Side-chain replacements in a nanobody against a universal stress protein

The target is a universal stress protein from Actinomycetota: MRALVWIVEDTWEATVAEAAAILPTDTDITLLHVASTEPETVARAARHGLLGRHPPPHATPDPLRAISEQAAQALLADAQTRLGRPTKLEARRGRVEHEVVAVAERMDILVLARDGDHARLGPRSLGPAARFVVDHAPCRVLLIWPDIPPALATIPPPPPHGAPPRPSPPH

The starting nanobody, numbered sequentially rather than by an antibody scheme: QVQLQESGGGLVQAGGSLRLSCKASGITSSINAMTWYRQAPGKERELVALINSDGQTSTVDSVKGRFTISRDNVQNTVYLEMNNLKPEDTAVYYCNANLRRTFDMYWGQGTQVTVSS

Backbone model:
């Protein structure tokens, strides 16, 4: 069995723990990190300190890219160490959800964490990238809660009478 | 409290050999895996080799064929046999262990390896 584990900065520890608990010991595991090249995603990652977690490398033609690549390699190494099993490590750059789906095409199962609102059950528990991946991955999908799952009482009430229907999730 | 103690570092000439040891004590549950990392001055920490409780191993390509990881389950000790050492292997070598139940990671203080040309 070929398994893809999607490593994301805020949730990777939970994703790796679940992969370690569920995947058979003879599974061919690939740990994947995708660095976004989209301007808005890069700006948000910088505000959360992701790109600043490591010292800058010596002068390169693109110091921001070099920092991002080093951070991805460090994260994948830590994920393999936490998983405690030999794995393939794959770092990609591009449009995050598209790269994940592209790699998943070669896999039997994808393991990923919910990346949205973890306080409530419902569709807001998935952000746009995870939603796209769940909808488009051409393999089995194991979707986890990175924390203790919320109680059933957190399911959002239906919209008020006369309210327009909720928008469909993006593809 | 889990504690990891590295030993076996030192100064060696290029082409030489060293054997690093890492002993784990204070274990509250079984060890899932033990890992060697290294960090050269001004560089990021990098994974060197991993061994798990099932005896599976992994090594980074730059040391493949030169470094061998092994373990002694009775003494909770992991070894890194380093052969044909090169100046680029100069670094502080850190041991890491994660526990089976929690997957919490623990780090040693490191041991210096210096390879002179």
């Amino acid at each position: 069995m070929r398994a893809l584990v999607w490593i994301v900065e805020d949730t990777w520890e939970a994703t790796v723990a679940e992969a370690a608990a569920i995947l058979p010991t003879d599974t061919d595991i690939t740990l994947l990190h995708v660095a976004s090249t989209e301007p808005e995603t890069v700006a948000r990652a910088a505000r959360h300190g992701l790109l600043g977690r490591h010292p800058p490398p010596h002068a390169t033609p693109d110091p921001l890219r070099a920092i991002s690549e080093q951070a991805a390699q460090a994260l994948l190494a830590d994920a393999q160490t936490r998983l405690g099993r030999p794995t393939k490590l794959e770092a990609r750059r591009g449009r995050v959800e598209h790269e994940v789906v592209a790699v998943a095409e070669r896999m039997d199962i994808l393991v990923l964490a919910r990346d949205g609102d973890h306080a409530r059950l419902g569709p807001r528990s998935l952000g746009p990238a995870a939603r796209f991946v769940v909808d488009h991955a051409p393999c089995r999908v194991l979707l986890i809660w990175p924390d203790i799952p919320p109680a059933l009482a957190t399911i959002p009430p239906p919209p008020p009478h006369g309210a327009p229907p909720r928008p469909s999730p993006p593809h | 409290q889990v504690q990891l103690q590295e030993s076996g570092g030192g100064l060696v000439q290029a082409g030489g050999s060293l054997r690093l040891s890492c002993k784990a004590s204070g274990i509250t549950s079984s060890i899932n895996a033990m890992t060697w990392y290294r960090q050269a001055p001004g560089k990021e920490r990098e994974l060197v080799a991993l061994i798990n409780s099932d005896g599976q191993t992994s090594t980074v390509d730059s040391v493949k064929g030169r470094f061998t990881i092994s373990r002694d389950n009775v003494q909770n000790t992991v070894y890194l046999e380093m052969n044909n050492l090169k100046p680029e292997d100069t670094a502080v070598y850190y041991c890491n262990a994660n526990l089976r139940r929690t997957f919490d990671m623990y780090w040693g203080q490191g041991t210096q390896v210096t390879v002179s040309s």

All structures and outcomes here are computed predictions, not measurements, and real binding may differ.

Q: What happens when the starting nanobody, the first reference, takes arginine in place of Gln56 in CDR2 and glutamine in place of Asn98 in CDR3?

A: The pair is predicted to impair binding severely. In the reference, Gln56 rests on target Pro86, and Asn98 hydrogen-bonds to the backbone of target Thr81 and Arg82. The mutant cannot be placed reliably, and neither replacement can be blamed alone.

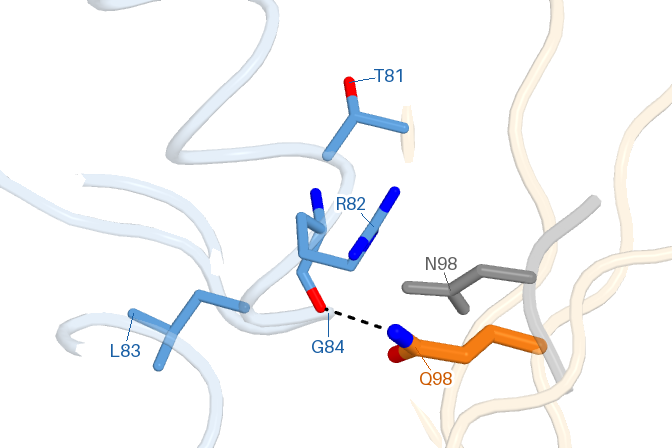
Glutamine (orange) in place of binder Asn98 (gray), with target Thr81 to Gly84 in blue. In every panel, a dashed line is a polar contact in that particular model; the text counts only contacts that most of the models share.

Q: What does lysine in place of the binder's Asn32, in CDR1, do?

A: It is inferior by the score and is dropped. Asn32 only grazes target Arg82, Leu83 and Gly84, and the mutant has no dependable pose, so the contacts do not explain the decline.

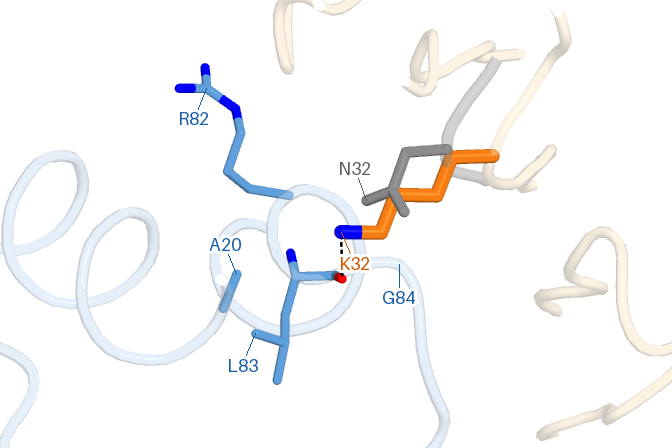
Lysine in place of binder Asn32, near target Ala20 and Arg82 to Gly84.

Q: And valine in place of the binder's Asn98?

A: Valine is predicted to improve binding, and this mutant becomes the reference. Hydrogen bonds to the backbone of target Thr81 and Arg82 give way to packing against the same residues. A compact nonpolar group may suit this helix end because it costs less to bury than an amide.

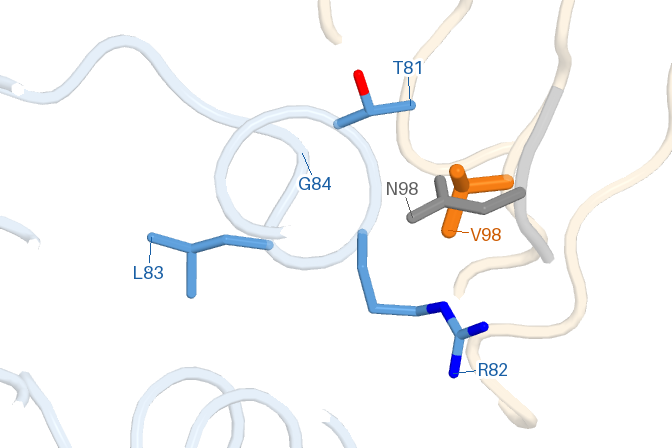
Valine in place of binder Asn98, beside target Thr81 to Gly84.

Q: How does the binder fare with aspartate in place of Asn32?

A: By the score it is far inferior. In the current reference, Asn32 hydrogen-bonds to the backbone of target Leu83, while the mutant finds no clear placement. Aspartate lacks the amide's hydrogen-bond donor, and its charge may be unwelcome near the carbonyls that end a helix.

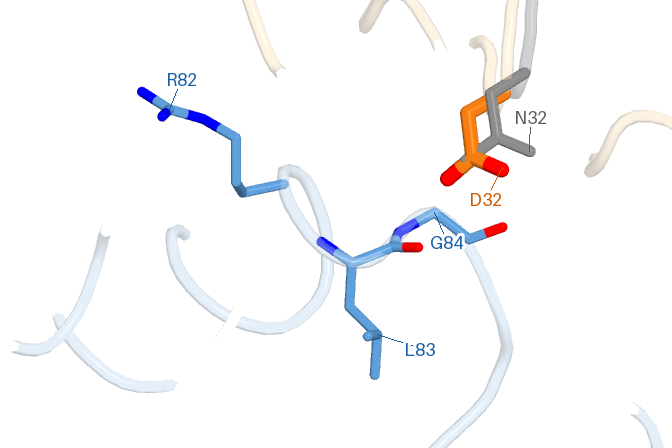
Aspartate in place of binder Asn32, overlaid on the reference pose beside target Arg82 to Gly84.

Q: What comes of leucine in place of Ser58, in the binder's CDR2?

A: Predicted binding is essentially unchanged, so serine stays. Leucine keeps the contact with target Pro86 and also reaches Gln80. Elsewhere, binder Phe103 gains target Ala17 while binder Leu50 loses target Arg85, shifts that may offset each other.

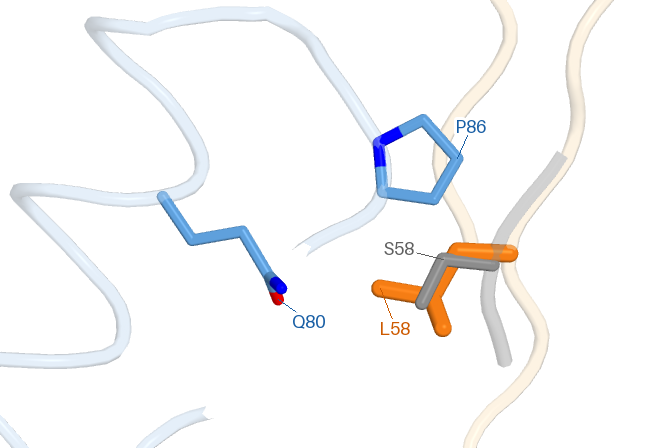
Leucine in place of binder Ser58, with target Gln80 and Pro86.

Q: What if the binder has tryptophan in place of Leu50 in CDR2 and isoleucine in place of Phe103 in CDR3?

A: This is predicted to impair binding greatly. Leu50 lies against target Gln80, Gly84 and Arg85, while Phe103 touches target Ala20 and hydrogen-bonds through its backbone to Arg82. No trustworthy complex emerges for the mutant. Crowding by tryptophan or loss of the phenyl ring could each be responsible.

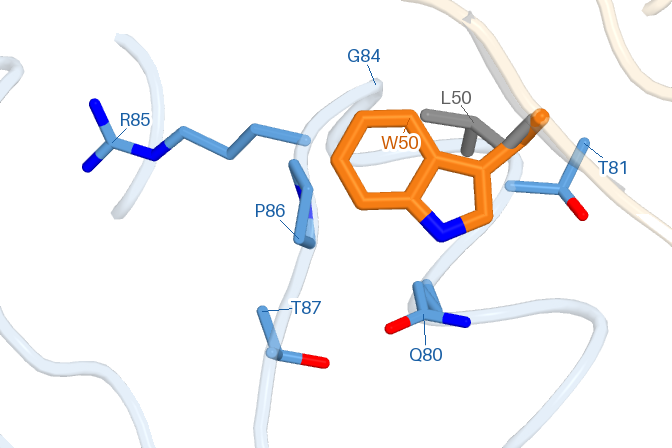
Tryptophan in place of binder Leu50, overlaid on the reference pose near target Gln80, Gly84 and Arg85.

Q: How about arginine in place of Asn32 with glutamate in place of Leu50 in the binder?

A: The mutant is far inferior by the score. Asn32's bond to the target Leu83 backbone and Leu50's packing are both at stake, and no reliable pose shows what replaces them. Burying a carboxylate where leucine sits is one plausible cost.

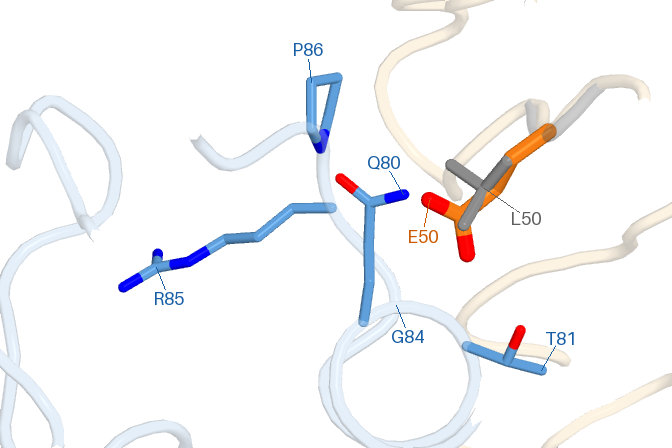
Glutamate in place of binder Leu50, overlaid on the reference pose near target Gln80, Gly84 and Arg85.

Q: What is the effect of glutamate in place of Asp54, in the binder's CDR2?

A: The score is about level, and the reference stands. Asp54 has no consistent partner, and the longer glutamate merely brushes target Thr25, suggesting a peripheral position. Binder Phe103 again picks up target Ala17, without evident benefit.

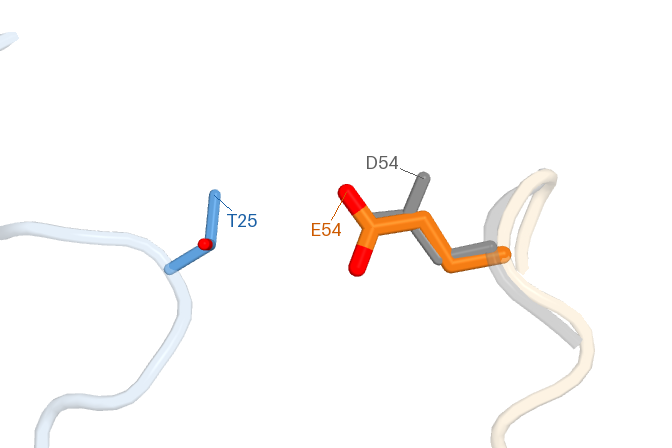
Glutamate in place of binder Asp54, with target Thr25.

Q: What follows from arginine in place of Asn32 with leucine in place of Ser58 in the binder?

A: Together they are predicted to improve binding, and both enter the reference. Arg32 packs against target Gly84, giving up asparagine's bond to the Leu83 backbone. Leu58 adds target Gln80 to its Pro86 contact, and binder Phe103 gains target Ala17. Since Leu58 alone is neutral, arginine appears to contribute, by itself or in partnership. Positive charge is unlikely to be the whole reason, given lysine's result at this position.

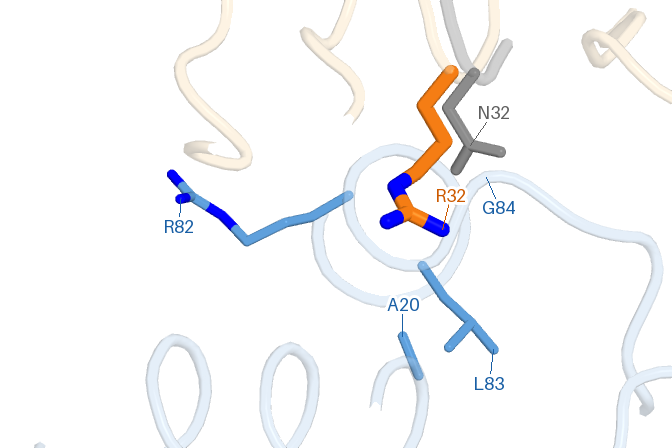
Arginine in place of binder Asn32, near target Ala20 and Arg82 to Gly84.

Q: What if the binder takes proline in place of Leu58 and, in CDR3, glycine in place of Asn96?

A: The result is far inferior by the score. Leu58 covers target Gln80 and Pro86, whereas Asn96 hardly reaches target Thr81. The mutant's placement is uncertain. Proline restricts a backbone and glycine loosens it, so either might distort the binding surface.

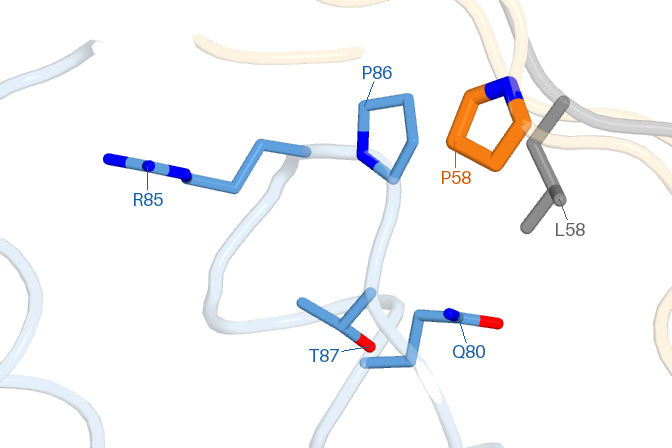
Proline in place of binder Leu58, overlaid on the reference pose near target Gln80 and Pro86.

Q: How does aspartate in place of Asn52, in the binder's CDR2, compare?

A: It is predicted to impair binding. Asn52's hydrogen bond to the target Gly84 backbone is exchanged for contact with Arg85 and Pro86. Binder Leu50 gains target Gln80 and Pro86, while binder Phe103 stops packing against target Arg82. The new contacts apparently cannot make up for losing the amide donor.

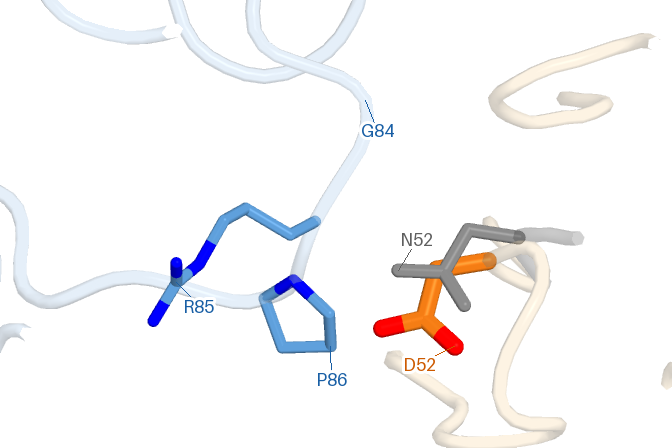
Aspartate in place of binder Asn52, with target Gly84, Arg85 and Pro86.

Q: And tryptophan in place of Met105, in the binder's CDR3?

A: This mutant is superior by the score and takes over as the reference. Methionine touches target Thr81 and Arg82; tryptophan keeps both and extends to Trp12 and Asp78. The broad indole probably covers this helical surface more fully, although binder Phe103 loses its packing against target Arg82.

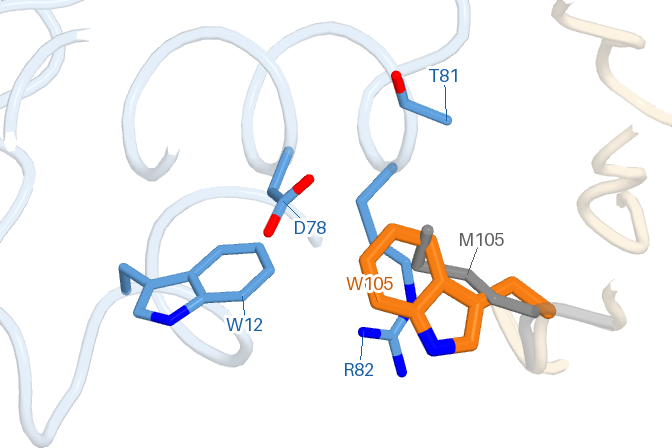
Tryptophan in place of binder Met105, with target Trp12, Asp78, Thr81 and Arg82.

Q: What does valine in place of Thr35, in the binder's CDR1, do?

A: It is predicted to impair binding sharply. Thr35 sits against target Thr81, and the mutant settles into no convincing pose. Valine is nearly the same shape, which points to a role for threonine's hydroxyl, though the contacts show no hydrogen bond from it to the target.

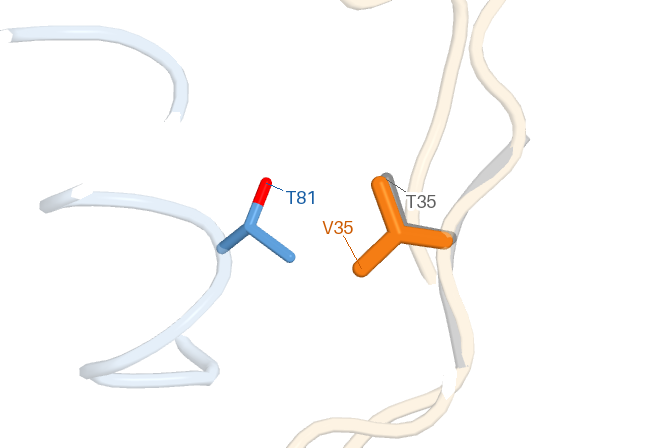
Valine in place of binder Thr35, overlaid on the reference pose beside target Thr81.

Q: What about serine in place of Ala33 with arginine in place of Thr35, both in the binder's CDR1?

A: By the score, the pair is far inferior. The original small residues fit against target Gly84 and Thr81 respectively, and the mutant cannot be positioned with confidence. Arginine may be too bulky here, but its effect cannot be separated from serine's.

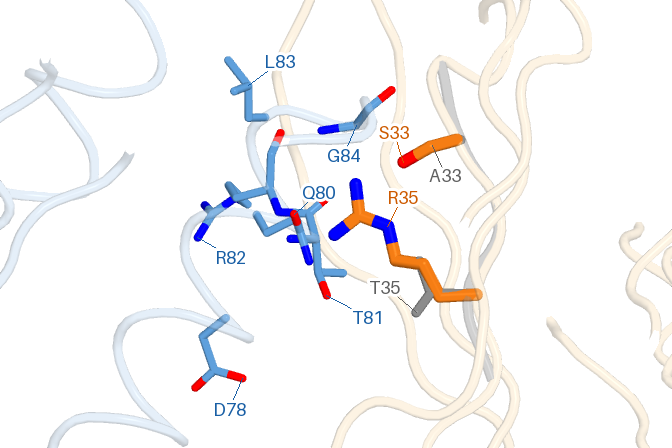
Serine and arginine in place of binder Ala33 and Thr35, overlaid on the reference pose near target Thr81 and Gly84.

Q: How does the binder respond to arginine in place of Asn52 and serine in place of Asn96?

A: These replacements are predicted to impair binding heavily. They remove the amide that bonds to the target Gly84 backbone and alter a marginal contact with target Thr81, leaving no dependable pose. The aspartate mutant makes position 52 a suspect, without clearing serine.

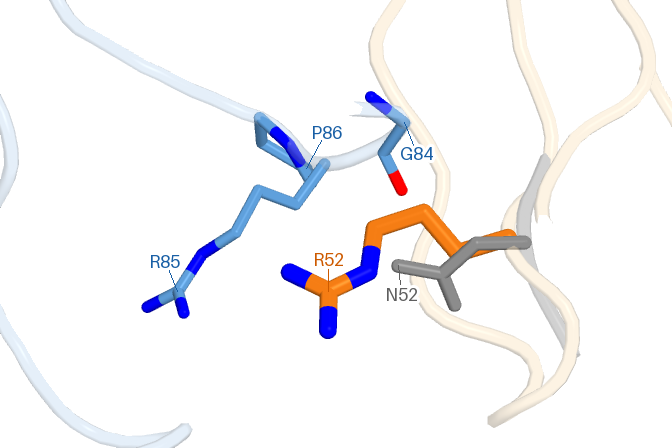
Arginine in place of binder Asn52, overlaid on the reference pose near target Gly84 to Pro86.

Q: What happens with leucine in place of Thr35 and lysine in place of Trp105 in the binder?

A: The mutant is far inferior by the score. Thr35 meets target Thr81, and Trp105 spans target Trp12, Asp78, Thr81 and Arg82; the new contacts are unresolved. Leucine lacks the hydroxyl and lysine the flat ring, and either loss could matter.

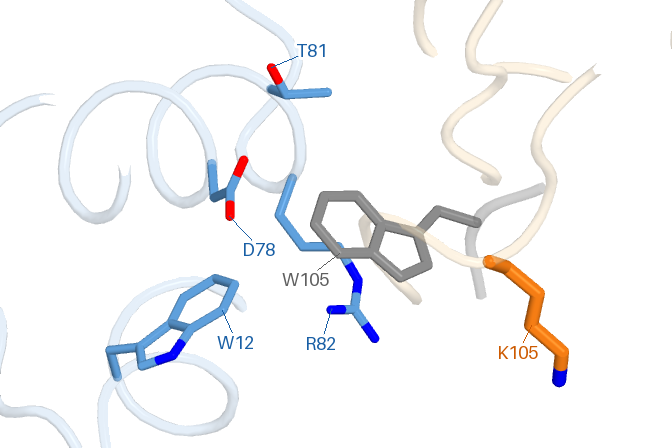
Lysine in place of binder Trp105, overlaid on the reference pose with target Trp12, Asp78, Thr81 and Arg82.

Q: What comes of isoleucine in place of the binder's Leu50?

A: Isoleucine is predicted to impair binding greatly. It touches target Gln80 instead of Gly84 and Arg85, and binder Leu58 loses its own contact with Gln80. The two isomers are similarly hydrophobic, so the position of the branch probably decides the fit against this target loop.

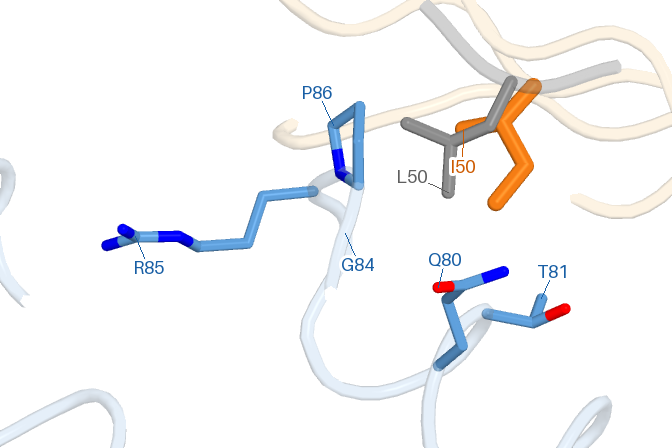
Isoleucine in place of binder Leu50, near target Gln80, Gly84 and Arg85.

Q: And tyrosine in place of the binder's Trp105?

A: Tyrosine is far inferior by the score, so tryptophan stays. The smaller ring keeps target Arg82 but loses Trp12, Asp78 and Thr81, and the backbone hydrogen bond from binder Phe103 to target Arg82 disappears. An aromatic ring alone seems insufficient.

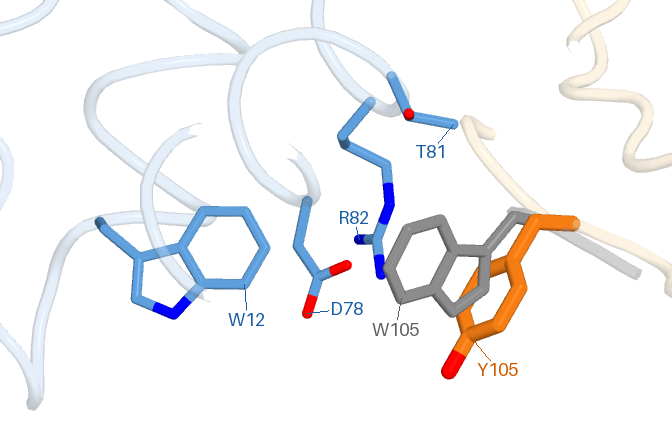
Tyrosine in place of binder Trp105, with target Trp12, Asp78, Thr81 and Arg82.

The best design carries Arg32, Leu58, Val98 and Trp105. It is far superior to the start by the score, though its interface is predicted with only moderate confidence.

Its sequence is: QVQLQESGGGLVQAGGSLRLSCKASGITSSIRAMTWYRQAPGKERELVALINSDGQTLTVDSVKGRFTISRDNVQNTVYLEMNNLKPEDTAVYYCNAVLRRTFDWYWGQGTQVTVSS

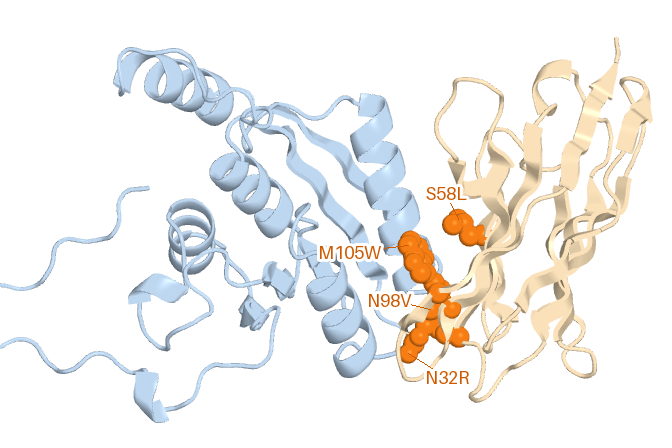
The final complex, with the target pale blue, the binder pale orange and side chains that differ from the start as orange spheres.

The predictions favor a binder that covers the target helix around Thr81 and the loop from Gly84 to Pro86. On the helix, they prefer a compact valine at binder position 98, a broad tryptophan at 105 and threonine at 35. Along the loop, they prefer leucine at 50, the asparagine amide at 52, and arginine at 32 paired with leucine at 58. Binder Tyr37 hydrogen-bonds to target Ala77, Asp78 and Thr81, and binder Ala33, Leu47, Gln56 and Phe103 add packing, though none of these is tested alone.

The predictions disfavor aspartate at binder positions 32 and 52, lysine at 32, and even seemingly conservative replacements at the closely fitted sites: valine at 35, isoleucine at 50 and tyrosine at 105.